# Substitutions in a nanobody against a Rhodococcus DUF3263 protein

The target is a DUF3263 domain-containing protein from Rhodococcus.

Target sequence: MSDCQDLPREARELITLARQWIPYGRVPAELVFQTFGITEHQFVDRLWAVVQGTPCDPHLVRALSSTYPRRRPHWAAPTTRGSSPV

Starting nanobody, numbered sequentially along the chain: QVQLVESGGGLVQPGGSLRLSCAASGFTFSWYAMNWVRQPPGKGLEWVSGISQDSDETTYADSVEGRFTIIRDNDKKMVYLQMTSLKTEDTAVYYCARYAYGGGKLSFKHEGQGTQVTVSS

Co-folded model of the target and the binder:
Amino acid sequence: MSDCQDLPREARELITLARQWIPYGRVPAELVFQTFGITEHQFVDRLWAVVQGTPCDPHLVRALSSTYPRRRPHWAAPTTRGSSPV
Amino acid sequence: QVQLVESGGGLVQPGGSLRLSCAASGFTFSWYAMNWVRQPPGKGLEWVSGISQDSDETTYADSVEGRFTIIRDNDKKMVYLQMTSLKTEDTAVYYCARYAYGGGKLSFKHEGQGTQVTVSS
């Protein structure tokens, strides 16, 4: 079933890959690079930005929490002046 | 229709305490990470604290860590901010907010009128 609602395509592909790998552990860094052209560190940052900025099933969020370390700055650190919502 | 209603603000002395509340309706509350953001007088919005969908992670801006506590109650669709050791720098309008993801970044999405906190001697 849908794990997160209203995802743009890039974010949907990222969530889908992370979810599929949960039974096996983290997505390997090599596969992350081959699929998205980014580092594992960037992948984890993007993963948490998506999960925290879109409506996602709490069961998925819990499973990802046990697999990937969360990032404190994921919450759009307050250094951005005059940010427009959406 | 989506509503976020903030309350619990007021005038307090430095060192005082307040508890802010946010009542949510019109959306699937438990599926959203929730946040408190604030707007000090004459300044832009700044992020204060966030909490994951099932409360398994909480995060805080450095300026409030150790003094503020974010809590949520998914059954009641409420978010709270327990504030202690308040400083004049905490004076702001406080909003509870959902983030919106787009373009690889989070941005704030606040929808309520906010609640005024004034810390003054």
């Amino acid at each position: 079933m849908s794990d997160c609602q209203d995802l743009p395509r890039e974010a949907r592909e990222l969530i889908t890959l992370a979810r599929q790998w949960i039974p096996y552990g983290r997505v390997p860094a090599e596969l992350v690079f081959q699929t998205f052209g980014i580092t594992e560190h960037q992948f984890v940052d993007r993963l948490w930005a998506v999960v925290q900025g879109t409506p996602c099933d709490p069961h998925l969020v819990r499973a990802l929490s046990s697999t990937y370390p969360r990032r404190r700055p994921h919450w759009a650190a307050p250094t951005t002046r005059g940010s427009s919502p959406v | 229709q989506v509503q976020l209603v903030e309350s619990g603000g007021g005038l307090v002395q430095p060192g005082g305490s307040l508890r802010l509340s946010c009542a949510a309706s019109g959306f699937t509350f438990s599926w959203y990470a929730m946040n408190w953001v604030r707007q000090p007088p004459g300044k832009g919005l700044e992020w204060v604290s966030g909490i994951s969908q099932d409360s398994d992670e909480t995060t805080y801006a450095d300026s409030v860590e150790g003094r503020f506590t974010i809590i949520r109650d998914n059954d009641k669709k409420m978010v709270y901010l327990q504030m202690t050791s308040l400083k004049t720098e905490d004076t702001a309008v406080y909003y509870c907010a959902r983030y919106a993801y787009g373009g690889g970044k989070l941005s704030f999405k606040h929808e309520g009128q906010g609640t005024q906190v004034t810390v003054s001697s």

All structures and binding outcomes here are computed predictions, with no experimental measurements behind them.

## CDR loops and the target's helices

Per the model, W31Y/G104F/F108I moves binding upward relative to the starting design. Binder Y31 keeps the tryptophan's contacts with target Q5 and P55 through P58, including a backbone hydrogen bond to C56. Where G104 had no steady contact, F104 lies against target E10, A11, L14, R46 and V50, plausibly burying nonpolar surface on the helices. Binder F108 only grazed the target, whereas I108 meets target W75 and P78 and forms a backbone hydrogen bond with T79. The pose also shifts, so no single change can take the credit. This variant becomes the template, the design on which further substitutions are made.

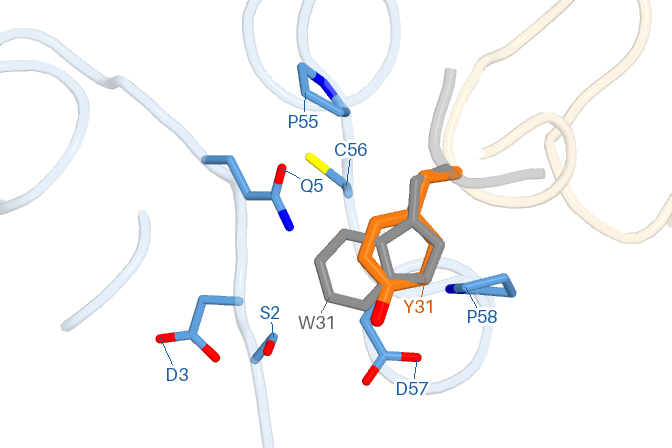
W31Y, with the old side chain in gray, the new one in orange, and target residues including Q5, P55, C56, D57 and P58 in blue. In every panel, a dashed line is a polar contact in that particular model; the description keeps to bonds found in a majority of the models.

Predicted binding to the target after D54F/L106I is sharply reduced, and the template is retained. In the template, binder D54 forms a salt bridge with target R62, and binder L106 rests on target A49 and Q52. The variant cannot be placed reliably, so its contacts are unknown. Phenylalanine replaces a charge with a bulky ring, and isoleucine branches closer to the backbone than leucine; either could disturb the fit.

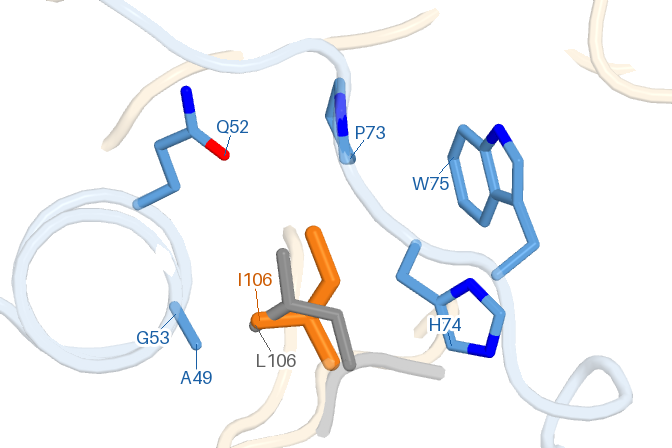
L106I beside target A49, Q52, G53 and W75.

For Y31F/F104P, the predicted outcome is a large loss of affinity, and neither substitution is kept. No dependable structure of the complex emerges. Y31F removes only a hydroxyl beside the target's P55 loop. F104P seems the more disruptive, since it takes the ring away from target A11, L14 and V50 and constrains the CDR3 backbone, but the two effects are not separated.

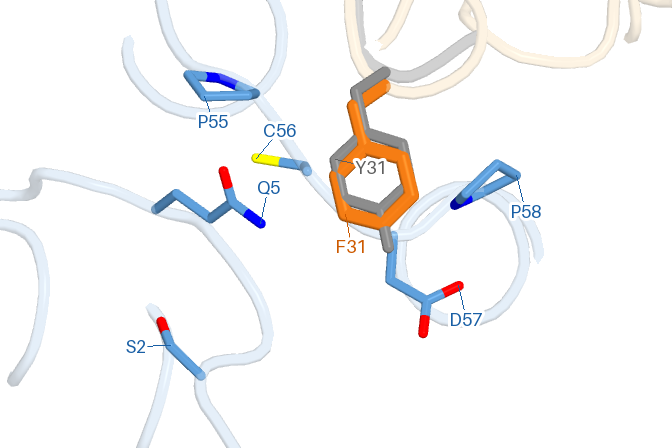
Y31F beside target Q5 and P55 through P58.

The Y31L/D54F/D56W variant is expected to be a much weaker binder than the template and is discarded. Its binding mode is uncertain. In the template, binder D54 pairs with target R62, while binder D56 pairs with target R70 and hydrogen bonds to S65. Two large aromatics may be hard to accommodate on this polar surface, and binder L31 also lacks the flat ring that lay against target P55 and P58.

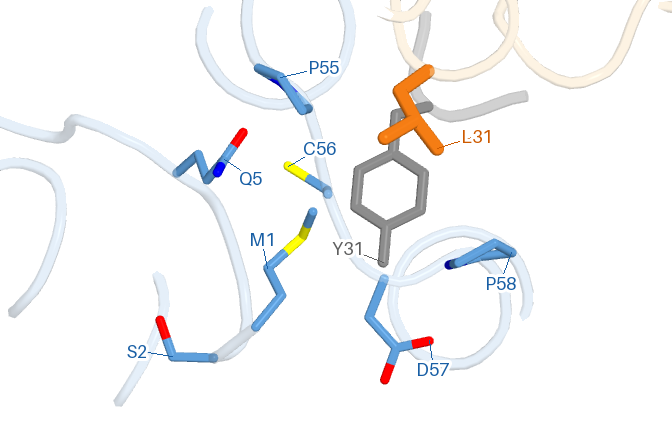
Y31L with target Q5, P55, C56, D57 and P58.

With L106F alone, computed affinity falls far below that of the template, which keeps its leucine. That leucine sits against target A49 and Q52, and the phenylalanine variant finds no well-defined placement. Because both side chains are hydrophobic, the likely problem is size or shape: a rigid ring may not fit so close to the helix.

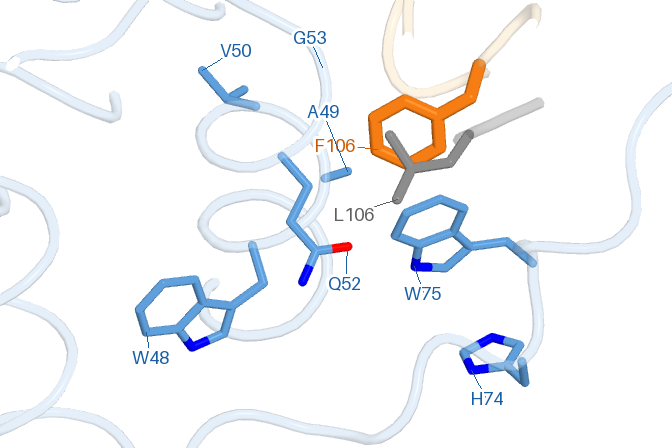
L106F near target W48, A49, Q52 and W75.

For S52W/S107I/K109H, the modelled interface binds about as well as before, and the template stands. Binder S52 only brushed target R70, whereas W52 covers target W48, V51, Q52 and R70. Binder H109 reaches target P85, and binder I107 remains peripheral. Binder D54 and D56 gain salt bridges, but D56 loses its hydrogen bond to target S65 and binder Y101 loses contact with target A49. The gains and losses may cancel; added contacts do not guarantee a better prediction.

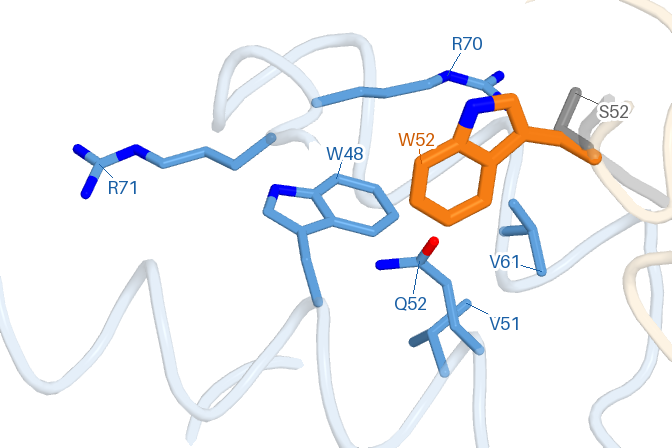
S52W among target W48, V51, Q52 and R70.

Per the model, Y31P/F104Y/I108L moves binding steeply downward, so the variant is dropped. Its contacts cannot be assigned. Proline at binder position 31 removes the ring and the backbone NH, which could upset the backbone pairing with target C56. Binder Y104 adds a hydroxyl to a ring that faced a partly nonpolar patch, and L108 reshapes a side chain that lay on target W75 and P78. Any of these could contribute.

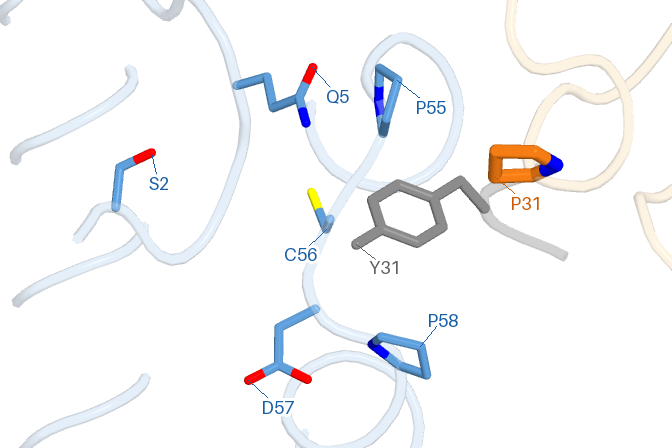
Y31P next to target Q5 and P55 through P58.

## CDR3 around target G53

Binding after Y101H is predicted to be reduced, and the substitution is not adopted. Binder Y101 contacts target P8, A11, A49, V50, G53 and T54, with a backbone hydrogen bond to G53. The histidine variant yields no trustworthy pose. The surface is largely nonpolar, so the more polar imidazole is probably a poorer match.

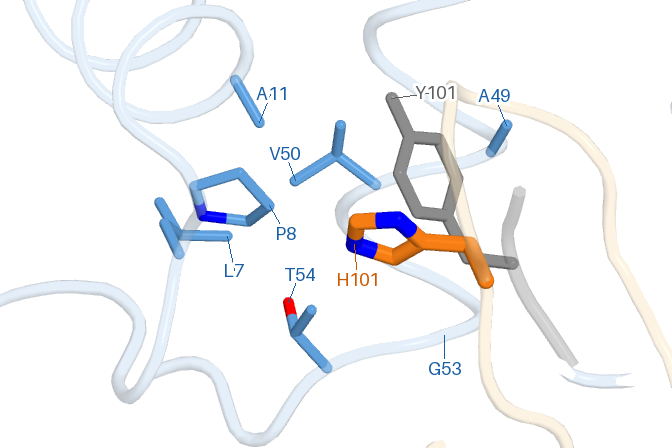
Y101H with target P8, A11, A49, V50, G53 and T54.

For Y101L/K109A, the predicted outcome is a gain of affinity, and both substitutions enter the template. Binder L101 no longer reaches target P8 or A11, but it keeps A49, V50, G53, T54 and the backbone hydrogen bond. Binder position 109 makes only glancing contact before and after. Taken with the histidine result, this suggests that nonpolar character matters more than aromaticity at position 101, although K109A may share in the gain.

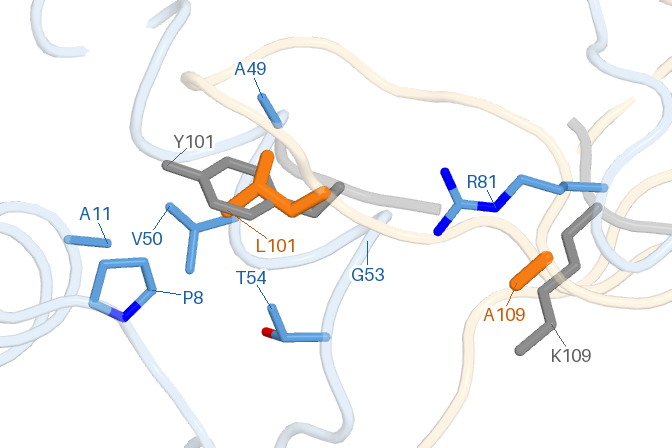
Y101L and K109A with target A49, V50, G53, T54 and R81.

The G102R/K105E variant is modelled as a stronger binder than the template and replaces it. Neither position holds a steady target contact before or after, so direct contacts do not explain the result. The pose shifts: binder L45 gains a backbone hydrogen bond to target T79, binder W47 meets target A76, and binder E57 meets target S65, while binder D62 loses its salt bridge to target R72. An indirect effect on CDR3 conformation is one possibility.

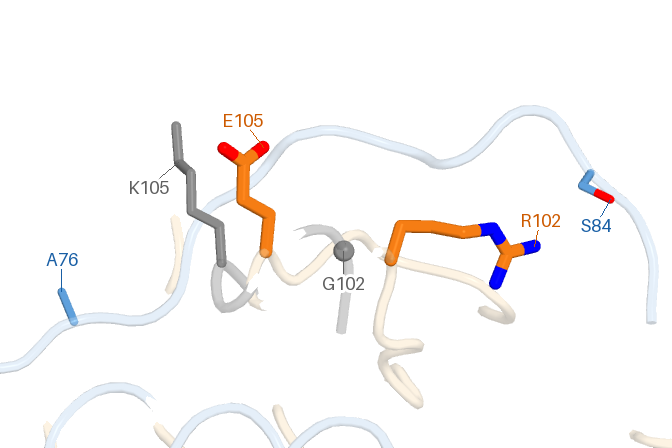
G102R and K105E, drawn with target A76 and S84.

## The target's C-terminal loop and the central contacts

With Y31H/I108M, computed affinity decreases greatly, and the template is unchanged. Binder H31 preserves the tyrosine's contacts with target P55 through P58. In the template, binder I108 now lies against target T79 and R81 and pairs through its backbone with T80 and G82; M108 only skims this stretch and loses those hydrogen bonds. Binder W47 also loses target A77, and binder Y99 loses target P78. The pattern points to I108M, perhaps because a β-branched residue favors an extended backbone, though that substitution is not tested alone.

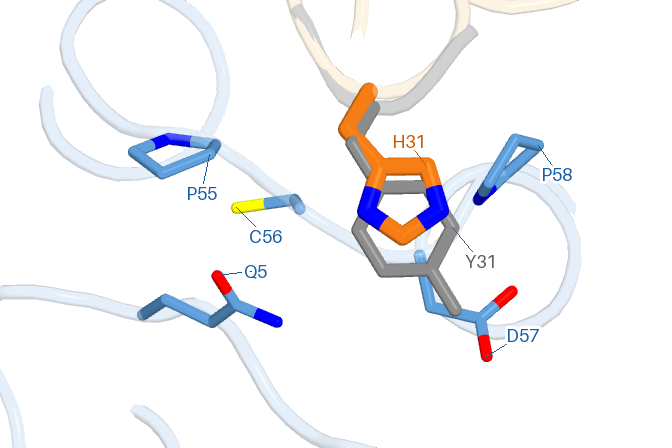
Y31H alongside target Q5 and P55 through P58.

For D54Q/L106Q, the interface is predicted to bind far worse, and the pair is rejected. The model settles on no reliable arrangement. Binder Q54 lacks the charge that paired with target R62, while binder Q106 puts a polar amide where leucine touched target A49, Q52 and P78. The sensitivity seen with L106F makes position 106 a plausible cause, without excluding position 54.

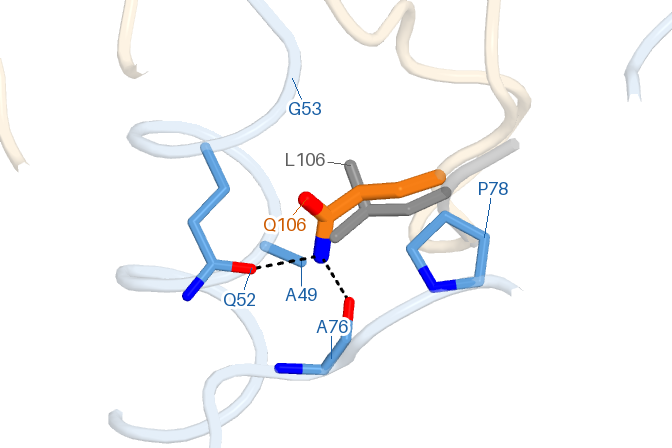
L106Q near target A49, Q52 and P78.

Per the model, Y32G/Y99Q/F104N moves binding far downward, leaving the template in place. The variant has no credible docked structure. It removes aromatic rings from separate sites: binder Y32 on target P55, binder Y99 on target A77 and P78, and binder F104 on the helical patch around target L14. Smaller or more polar replacements probably cannot cover these surfaces, but the cost of each is unknown.

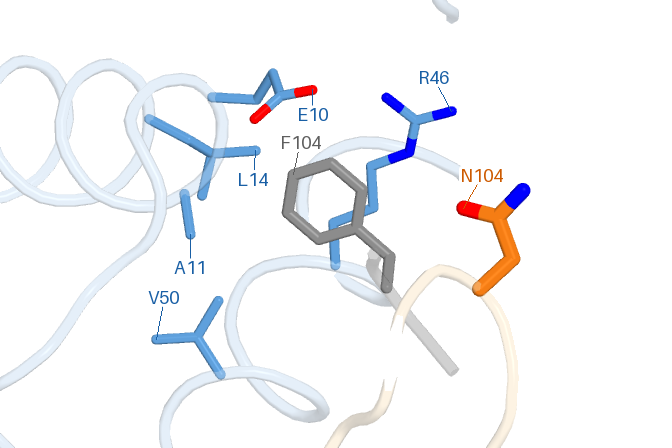
F104N, with the variant laid onto the template's pose, beside target E10, A11, L14, R46 and V50.

Predicted binding after S107Y is improved, and the tyrosine joins the template. Binder S107 made only marginal contact with target T80 through G82, whereas Y107 rests on T80 and G82. A broad ring plausibly suits the accessible backbone around a glycine. Elsewhere, binder D56 gains a salt bridge with target R62 and binder D62 a hydrogen bond to target H74, so part of the benefit may be indirect.

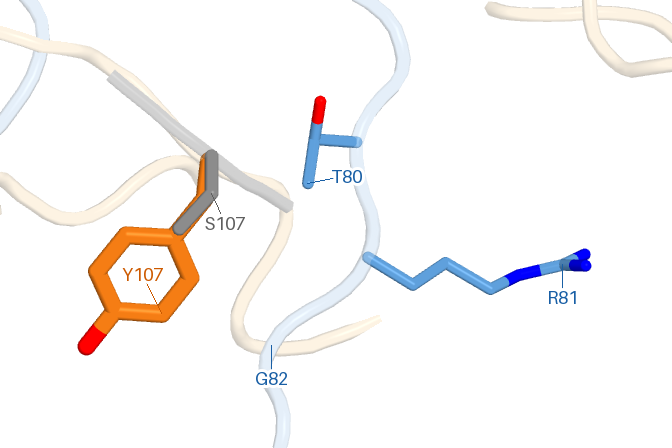
S107Y with target T80, R81 and G82.

For Y99T/Y107S, the predicted outcome is a large loss of affinity, and the template keeps both tyrosines. Binder Y99 touched target A77 and hydrogen bonded to the backbone of P78; in a shifted pose, T99 instead meets target W75 and bonds to the backbone of Q52. Binder S107 has no steady contact, and binder L45 loses its hold on target T79. Reversing S107Y probably explains part of the loss, and threonine may be too short to secure the loop as Y99 does.

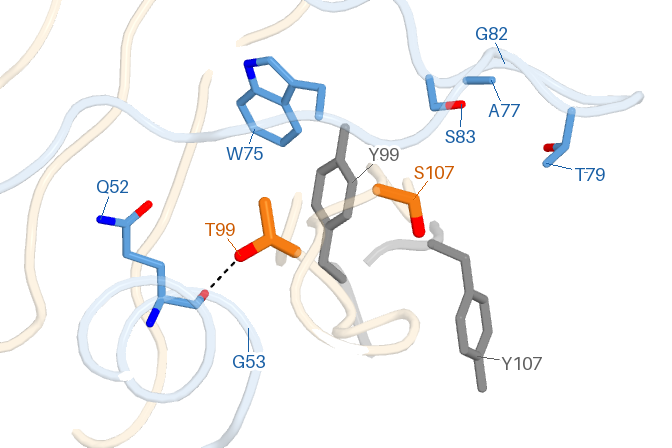
Y99T and Y107S with target Q52, W75, A77, T79 and G82.

## CDR2 beside target R62

The D54G variant is predicted to be a stronger binder than the template and is carried forward. Binder D54 lay against target R62 and formed a salt bridge with it, whereas G54 merely grazes target P58. The contacts alone do not explain the gain. Glycine may relax the CDR2 turn or ease repulsion among neighboring acidic residues, while binder D56 still touches target R62. The salt bridge thus appears dispensable in this template, and the losses with D54F and D54Q may reflect their bulk or their accompanying substitutions.

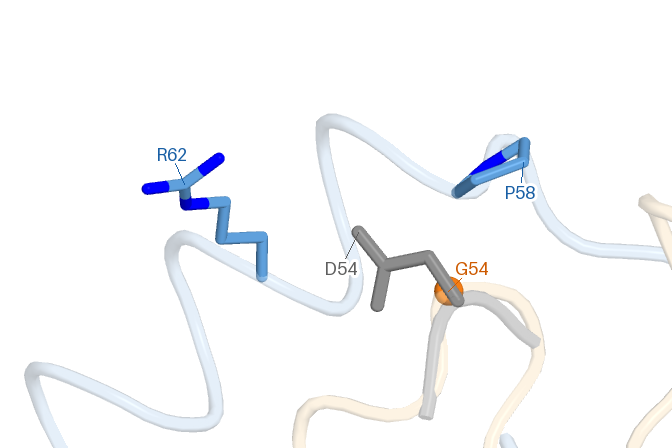
D54G beside target P58 and R62.

## The whole interface

The best design overall carries W31Y/D54G/Y101L/G102R/G104F/K105E/S107Y/F108I/K109A and is predicted to bind far better than the starting nanobody, with a confidently modelled interface.

Final sequence: QVQLVESGGGLVQPGGSLRLSCAASGFTFSYYAMNWVRQPPGKGLEWVSGISQGSDETTYADSVEGRFTIIRDNDKKMVYLQMTSLKTEDTAVYYCARYALRGFELYIAHEGQGTQVTVSS

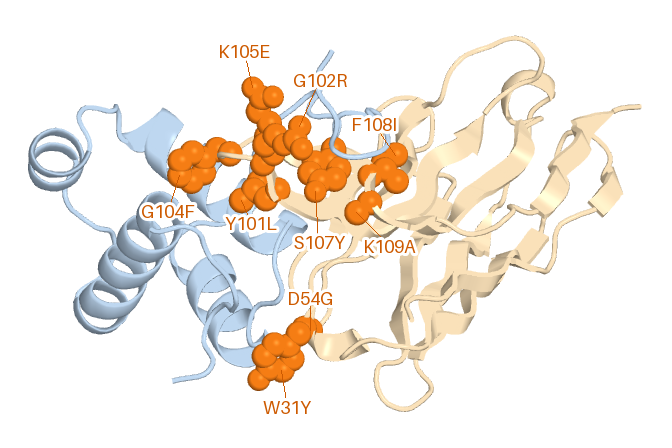
The final complex, with the target in pale blue, the binder in pale orange, and side chains that differ from the start as orange spheres.

On the target's helices, the predictions favor nonpolar side chains of well-matched size: phenylalanine at binder position 104 against target A11, L14 and V50, leucine at 101 around target V50 and G53, and leucine at 106 against target A49 and Q52. Binder tyrosines 31 and 32 cover the region around target P55, and backbone hydrogen bonds join binder positions 31 and 101 to target C56 and G53, respectively.

Along the target's C-terminal loop, the predictions favor tyrosines at binder positions 99 and 107 and isoleucine at 108, whose backbone pairs with target T80 and G82, supported by binder L45 and W47. In CDR2, they favor glycine at 54, with binder D56 and E57 retained opposite target R62, S65 and R70. Binder R102 and E105 are favored as a pair despite making no steady contact.

The clearest substitutions to avoid are phenylalanine at binder position 106 and histidine at 101, each tested alone. Combined variants also argue, less directly, against removing the rings at 99 and 104, placing proline at 31 or 104, replacing I108, or crowding positions 54 and 56 with aromatics.